# Mutating a minibinder against ribosomal protein uS17

The target was small ribosomal subunit protein uS17 from Atribacterota: MADRKRFTGEIISNKMDKTVLVRVTRISEHPFYKKKMKKSKKYKAHDEAGICEIGDRVIIEETKPLSKTVRWRVVDVTLKAKVKGGEDIDSTENNA

The starting binder had 80 residues: GLSPADLEELADYREASRDILAQVREAIRRDSPSVAMMIIRSFRRMLRDYGRDFRENNGVGVPDIDDALRRLARMLAALQ

The target site combined a basic strand surface (R23 and K38 to K42) with a loop bearing H30, F32, Y33, K35 and M37. The binder faced it with its first two helices. All structures and changes in binding were computed, not measured. Each step mutated the current lead, the best design up to that point, and was compared with it.

## Step 1: Y to F at position 13, N to D at 57

Binder Y13 rested on target M37, and binder N57 on target K41 and K42. The mutations were predicted to strengthen binding, and both were kept.

D57 formed a salt bridge to K41 and a hydrogen bond to the K42 backbone, while binder D53 lost its own bridge to K41. F13 had no persistent contact. An acid plausibly suited these lysines, but neither mutation could be credited alone.

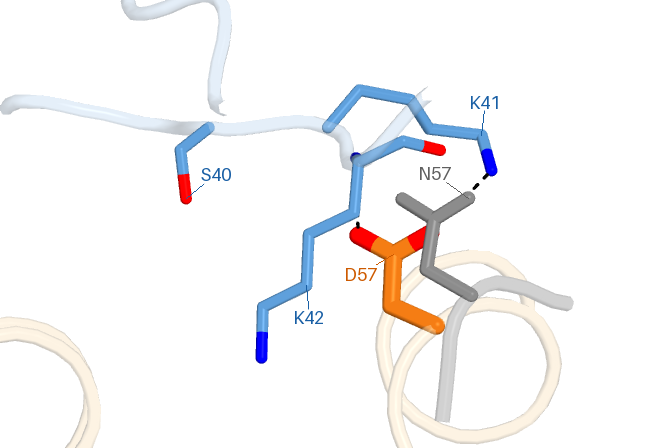
N to D at position 57 (old side chain gray, new orange), with target S40, K41 and K42 in blue. Only one of the repeated predictions is pictured each time, with dashes for its possible hydrogen bonds; the description keeps to bonds found in a majority of the models.

## Step 2: A to E at position 5, F to Y at 43, D to N at 57

Binder A5 grazed target R23, F43 grazed target H30, and D57 bridged to target K41. Introducing the mutations left predicted binding about the same, and the lead stayed.

E5 and Y43 remained marginal. N57 gave up the salt bridge but hydrogen-bonded to the target backbone at S40 and K42, suggesting that an amide could replace the acid.

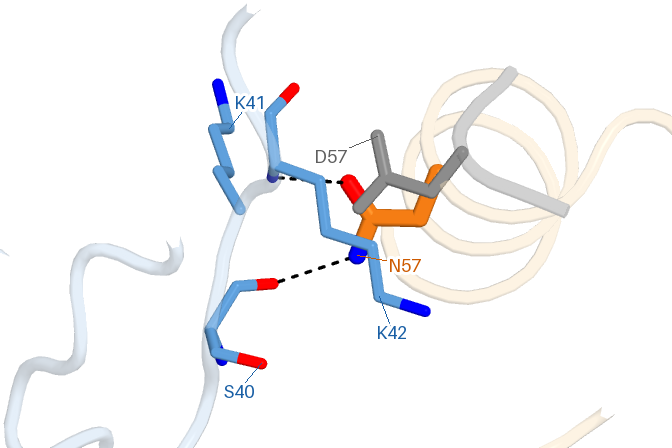
D to N at position 57, with target S40, K41 and K42.

## Step 3: A to I at position 5, D to L at 6, M to I at 38

Binder A5 brushed target R23, D6 formed salt bridges to target R23 and K42, and M38 lay against target F32. Under these mutations, predicted affinity moved sharply downward.

No reliable complex emerged. Leucine cannot pair with basic residues, so losing D6 was a plausible cause, though the other mutations may have contributed.

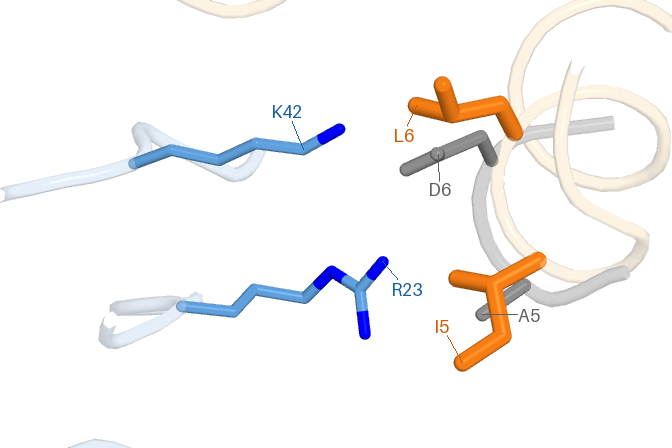
D to L at position 6 and A to I at 5, overlaid on the earlier pose beside target R23 and K42.

## Step 4: D to E at position 12, Y to L at 50

Binder D12 only skimmed target M37, and Y50 only skimmed target K39. Together, the mutations gave an improved predicted affinity, and this became the current lead.

E12 met M37 and hydrogen-bonded to the target's K38 backbone. L50 settled against M37 and K39, and binder F13 gained contact with M37. Leucine probably fitted the methionine and the lysine's hydrocarbon stem better than a bulky ring had.

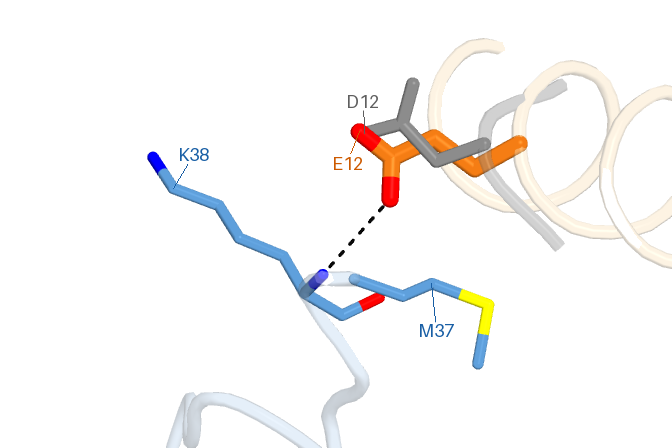
D to E at position 12, with the old binder overlaid on the new pose beside target M37 and K38.

## Step 5: E to Q at position 9, D to Q at 19, F to Q at 43

Binder E9 touched target K39 and hydrogen-bonded to target S40. D19 hydrogen-bonded to target Y33, and F43 nestled among target H30, F32 and Y33. The mutations were expected to weaken binding greatly.

Q9 kept the S40 bonds, but Q19 and Q43 made only glancing contacts, and binder contacts with target M37 and K35 were lost. Loosening the hold on the aromatic loop was the likely cost.

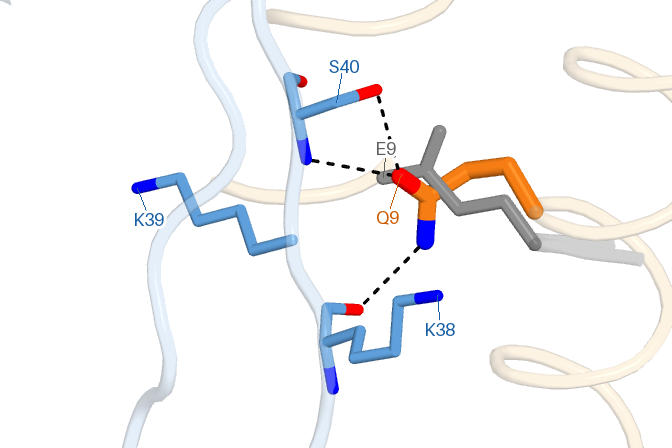
E to Q at position 9, with target K38, K39 and S40.

## Step 6: A to L at position 5, D to N at 53

Binder A5 lay at the edge of target R23, and D53 rested against target K41. Introducing the pair lowered predicted binding steeply.

The model could not place the binder with confidence. Removing a charge near the lysines or adding a greasy side chain at the rim might each have been responsible.

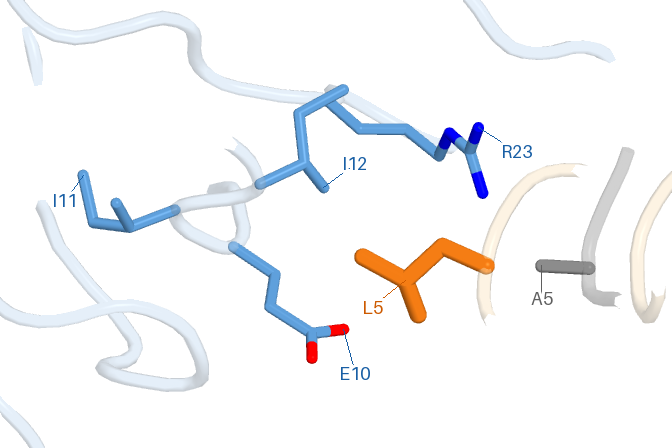
A to L at position 5, with target E10, I11, I12 and R23.

## Step 7: E to D at positions 9 and 12

Binder E9 hydrogen-bonded to the side chain and backbone of target S40. E12 touched target M37 and bonded to the target's K38 backbone. With both shortened, computed affinity fell a long way.

No dependable binding geometry was found. Since charge was conserved, reach may have mattered, particularly at position 9: earlier leads had already carried D12.

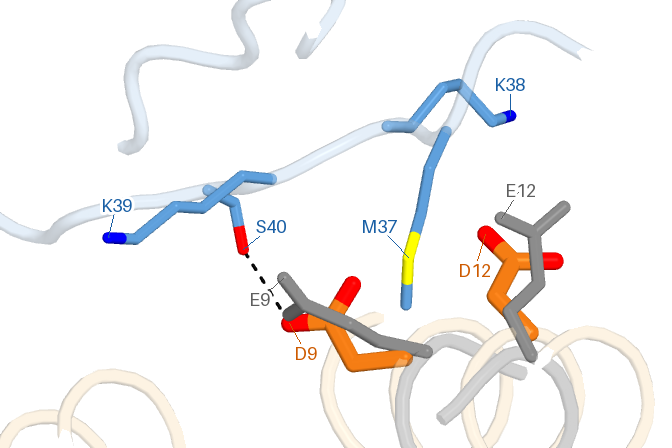
E to D at positions 9 and 12, with target M37, K38, K39 and S40.

## Step 8: S to K at position 3, D to V at 57

Binder S3 hydrogen-bonded to target R23, while D57 bridged to target K41 and bonded to the K42 backbone. The resulting predicted affinity was badly compromised.

K3 found no lasting partner. V57 still touched both lysines but made no polar bonds, and binder N58 lost its bond to K42. Packing alone apparently fell short, and K3 may also have been repelled by R23.

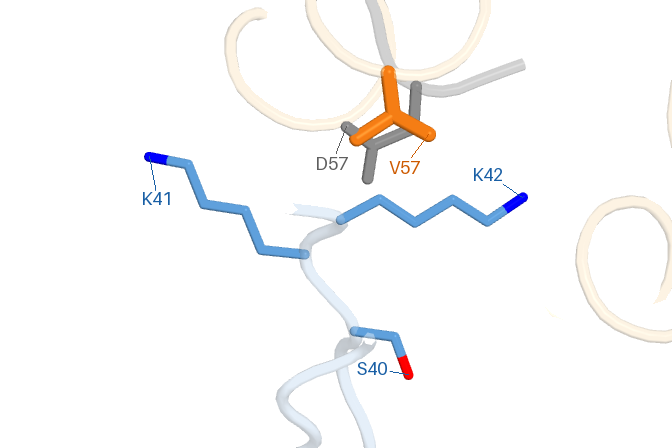
D to V at position 57, with target S40, K41 and K42.

## Step 9: E to Q at position 15, N to H at 58

Binder E15 formed a salt bridge to target K35, and N58 hydrogen-bonded to target K42. These mutations were predicted to weaken binding severely.

Q15 lost contact and H58 scarcely reached K42. Binder S3 and D6 also lost their bonds to the target, suggesting that the polar network around R23 and K42 had been disturbed.

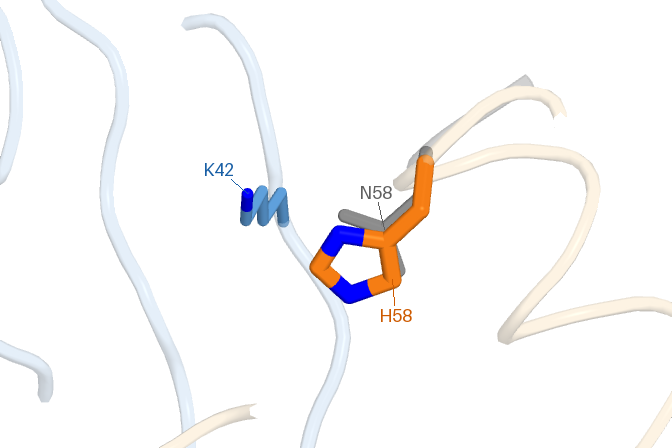
N to H at position 58, with target K42.

## Step 10: P to F at position 4, E to I at 12, F to M at 43

Binder P4 had no regular partner, E12 engaged target M37 and K38, and F43 sat against target H30, F32 and Y33. Introducing the three greatly lowered modelled binding.

The complex was too uncertain to interpret. Losing the ring at 43 or the acid at 12 could have mattered, as could replacing proline near the helix start.

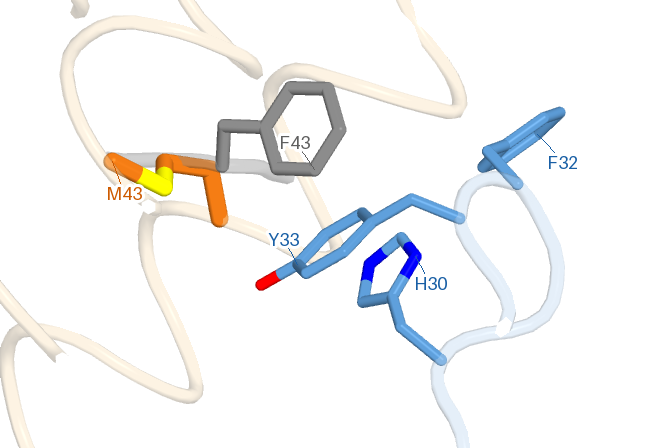
F to M at position 43, with target H30, F32 and Y33.

## Step 11: D to E at position 6, N to E at 58

Binder D6 paired with target R23 and K42, and N58 also bonded to K42. Under the two glutamates, predicted affinity dropped sharply.

No trustworthy arrangement emerged, despite the added negative charge. Two longer acids may have crowded and repelled each other around the same lysine.

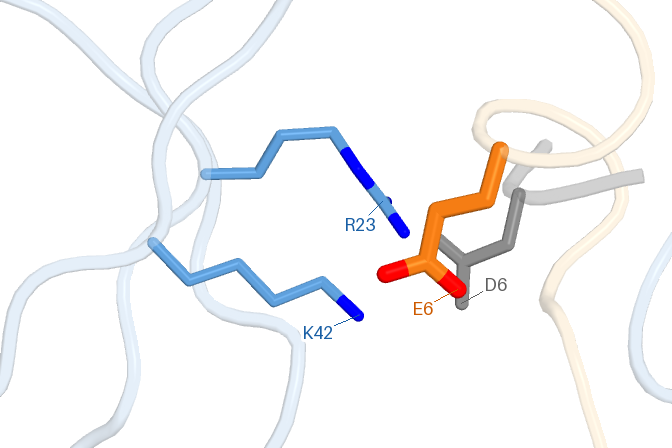
D to E at position 6, overlaid on the earlier pose beside target R23 and K42.

## Step 12: E to D at position 12, Q to M at 23, D to N at 57

Binder E12 contacted target M37 and the K38 backbone, Q23 grazed target F32 and Y33, and D57 bridged to target K41. The combination improved predicted affinity and became the current lead.

D12 kept the M37 contact but lost the backbone bond. N57 exchanged the salt bridge for an added backbone bond to target S40, and binder F13 reached target K39. M23 remained peripheral, so the contacts did not clearly explain the gain.

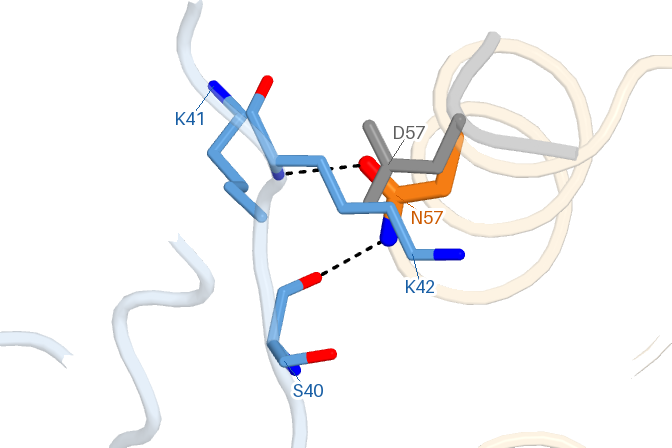
D to N at position 57, with target S40, K41 and K42.

## Step 13: E to D at position 15, D to W at 53

Binder E15 paired with target K35, and D53 lay against target K41. The mutations were expected to weaken binding drastically.

The binder had no convincing placement. A bulky, uncharged tryptophan probably suited the lysine-rich strand poorly, although the shorter acid at 15 was not tested separately.

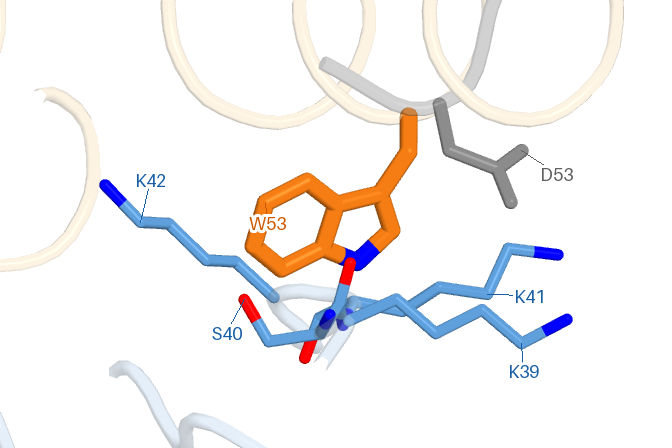
D to W at position 53, overlaid on the earlier pose beside target K39 to K42.

## Step 14: M to K at position 38, L to Y at 50

Binder M38 leaned on target F32, and L50 on target M37 and K39. Introducing these mutations lowered predicted binding by a wide margin.

The new lysine hardly met F32, and Y50 made no sustained contact. Binder D12 and F13 both lost M37, suggesting that the packing around that methionine had come apart.

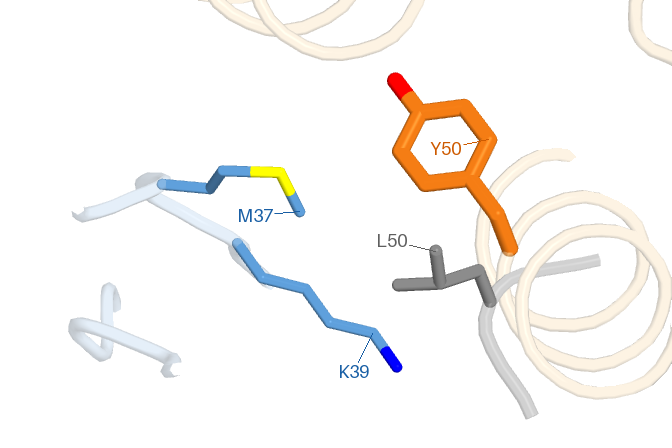
L to Y at position 50, with target M37 and K39.

## Step 15: S to Q at position 3, L to F at 50

Binder S3 bonded to target R23, and L50 contacted target M37 and K39. Under this pair, modelled affinity moved far downward.

Q3 kept the R23 bond and added contact with target I12. F50 disengaged, however, and binder D12 and F13 again lost M37. Since phenylalanine has no hydroxyl, the ring itself seemed the likelier problem at position 50.

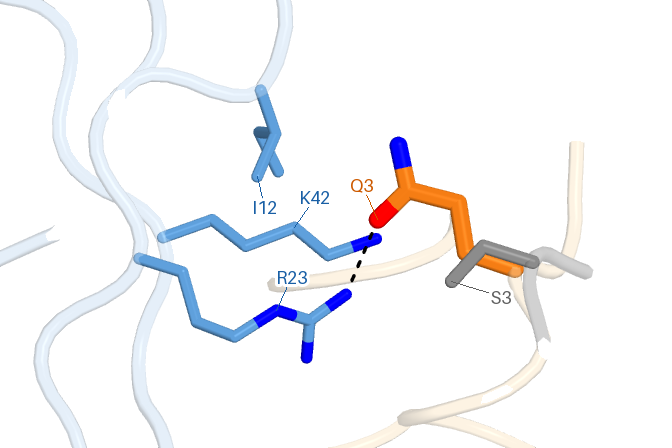
S to Q at position 3, with target I12, R23 and K42.

## Step 16: D to N at position 12, L to Y at 50

Binder D12 and L50 both touched target M37, and L50 also met target K39. The mutations gave a heavily compromised predicted affinity.

N12 lost contact, Y50 only brushed K39, and binder F13 left both M37 and K39. The same loss with different partner mutations strengthened the inference that position 50 favored leucine.

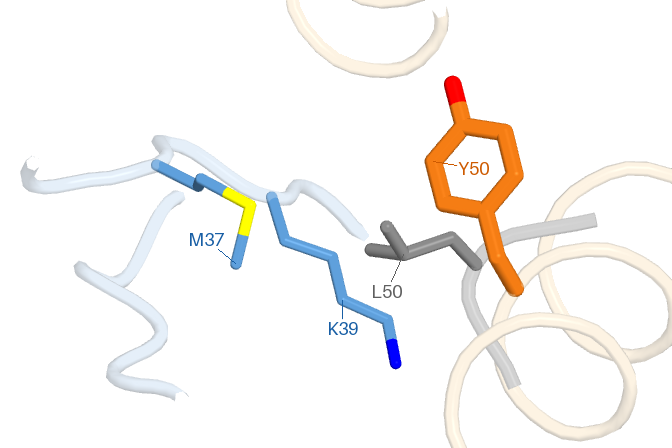
L to Y at position 50, with target M37 and K39.

## Step 17: A to D at position 5, E to K at 15

Binder A5 skimmed target R23, and E15 formed a salt bridge to target K35. The mutations were predicted to leave binding roughly unchanged, and the lead stayed.

D5 remained marginal, while K15 put a positive charge near K35. That bridge therefore seemed dispensable, pointing toward positions 58 and 53 as the causes in steps 9 and 13.

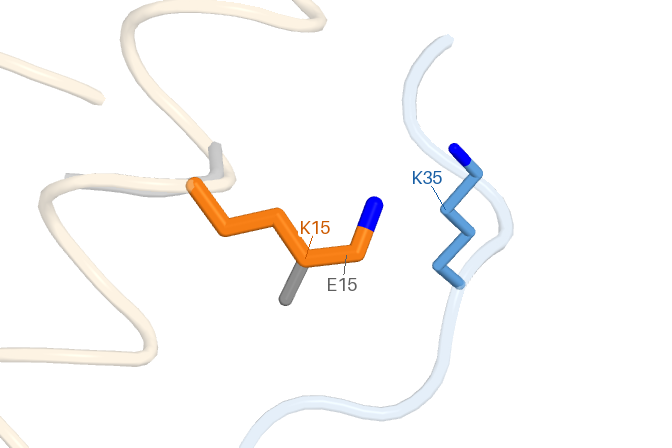
E to K at position 15, with target K35.

## The best design

The lead from step 12 was best overall: GLSPADLEELADFREASRDILAMVREAIRRDSPSVAMMIIRSFRRMLRDLGRDFRENNGVGVPDIDDALRRLARMLAALQ

Its interface was modelled with confidence, and its predicted binding was far better than the start's. It differed by Y to F at position 13, Q to M at 23 and Y to L at 50; positions 12 and 57 had returned to their original residues.

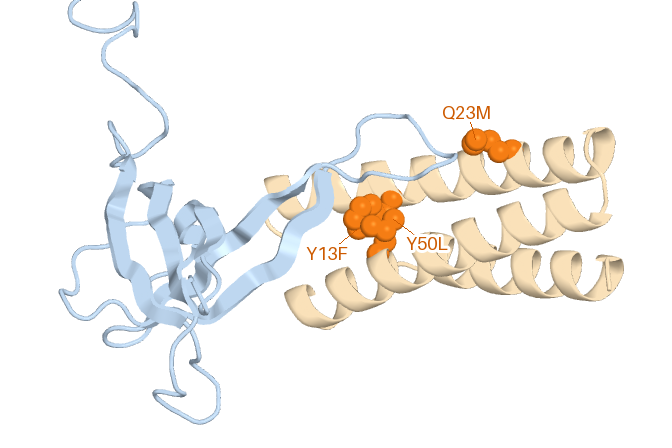
The final complex, with the target pale blue, the binder pale orange and the side chains that differ from the start as orange spheres.

## What this target wanted from a binder

Because mutations always came in groups, each preference remained an inference. Along the target's basic strands, the predictions favored precisely sized polar side chains: binder D6 for R23 and K42, E9 for S40, D53 beside K41, and N58 for K42. Position 57 accepted N or D, both able to bond to the target backbone.

Around target M37 and K39, they favored leucine at binder position 50, supported by F13 and either acid at 12. Against target H30, F32 and Y33, they favored an aromatic ring at binder position 43, accompanied by M38, I39, M46 and hydrogen bonds from S42 and D19. Position 5 tolerated acids, and position 15 tolerated even a charge reversal.

The predictions argued against rings at 50, hydrophobic replacements at 6, 53 or 57, and assuming that any acid would suit this basic surface regardless of its length.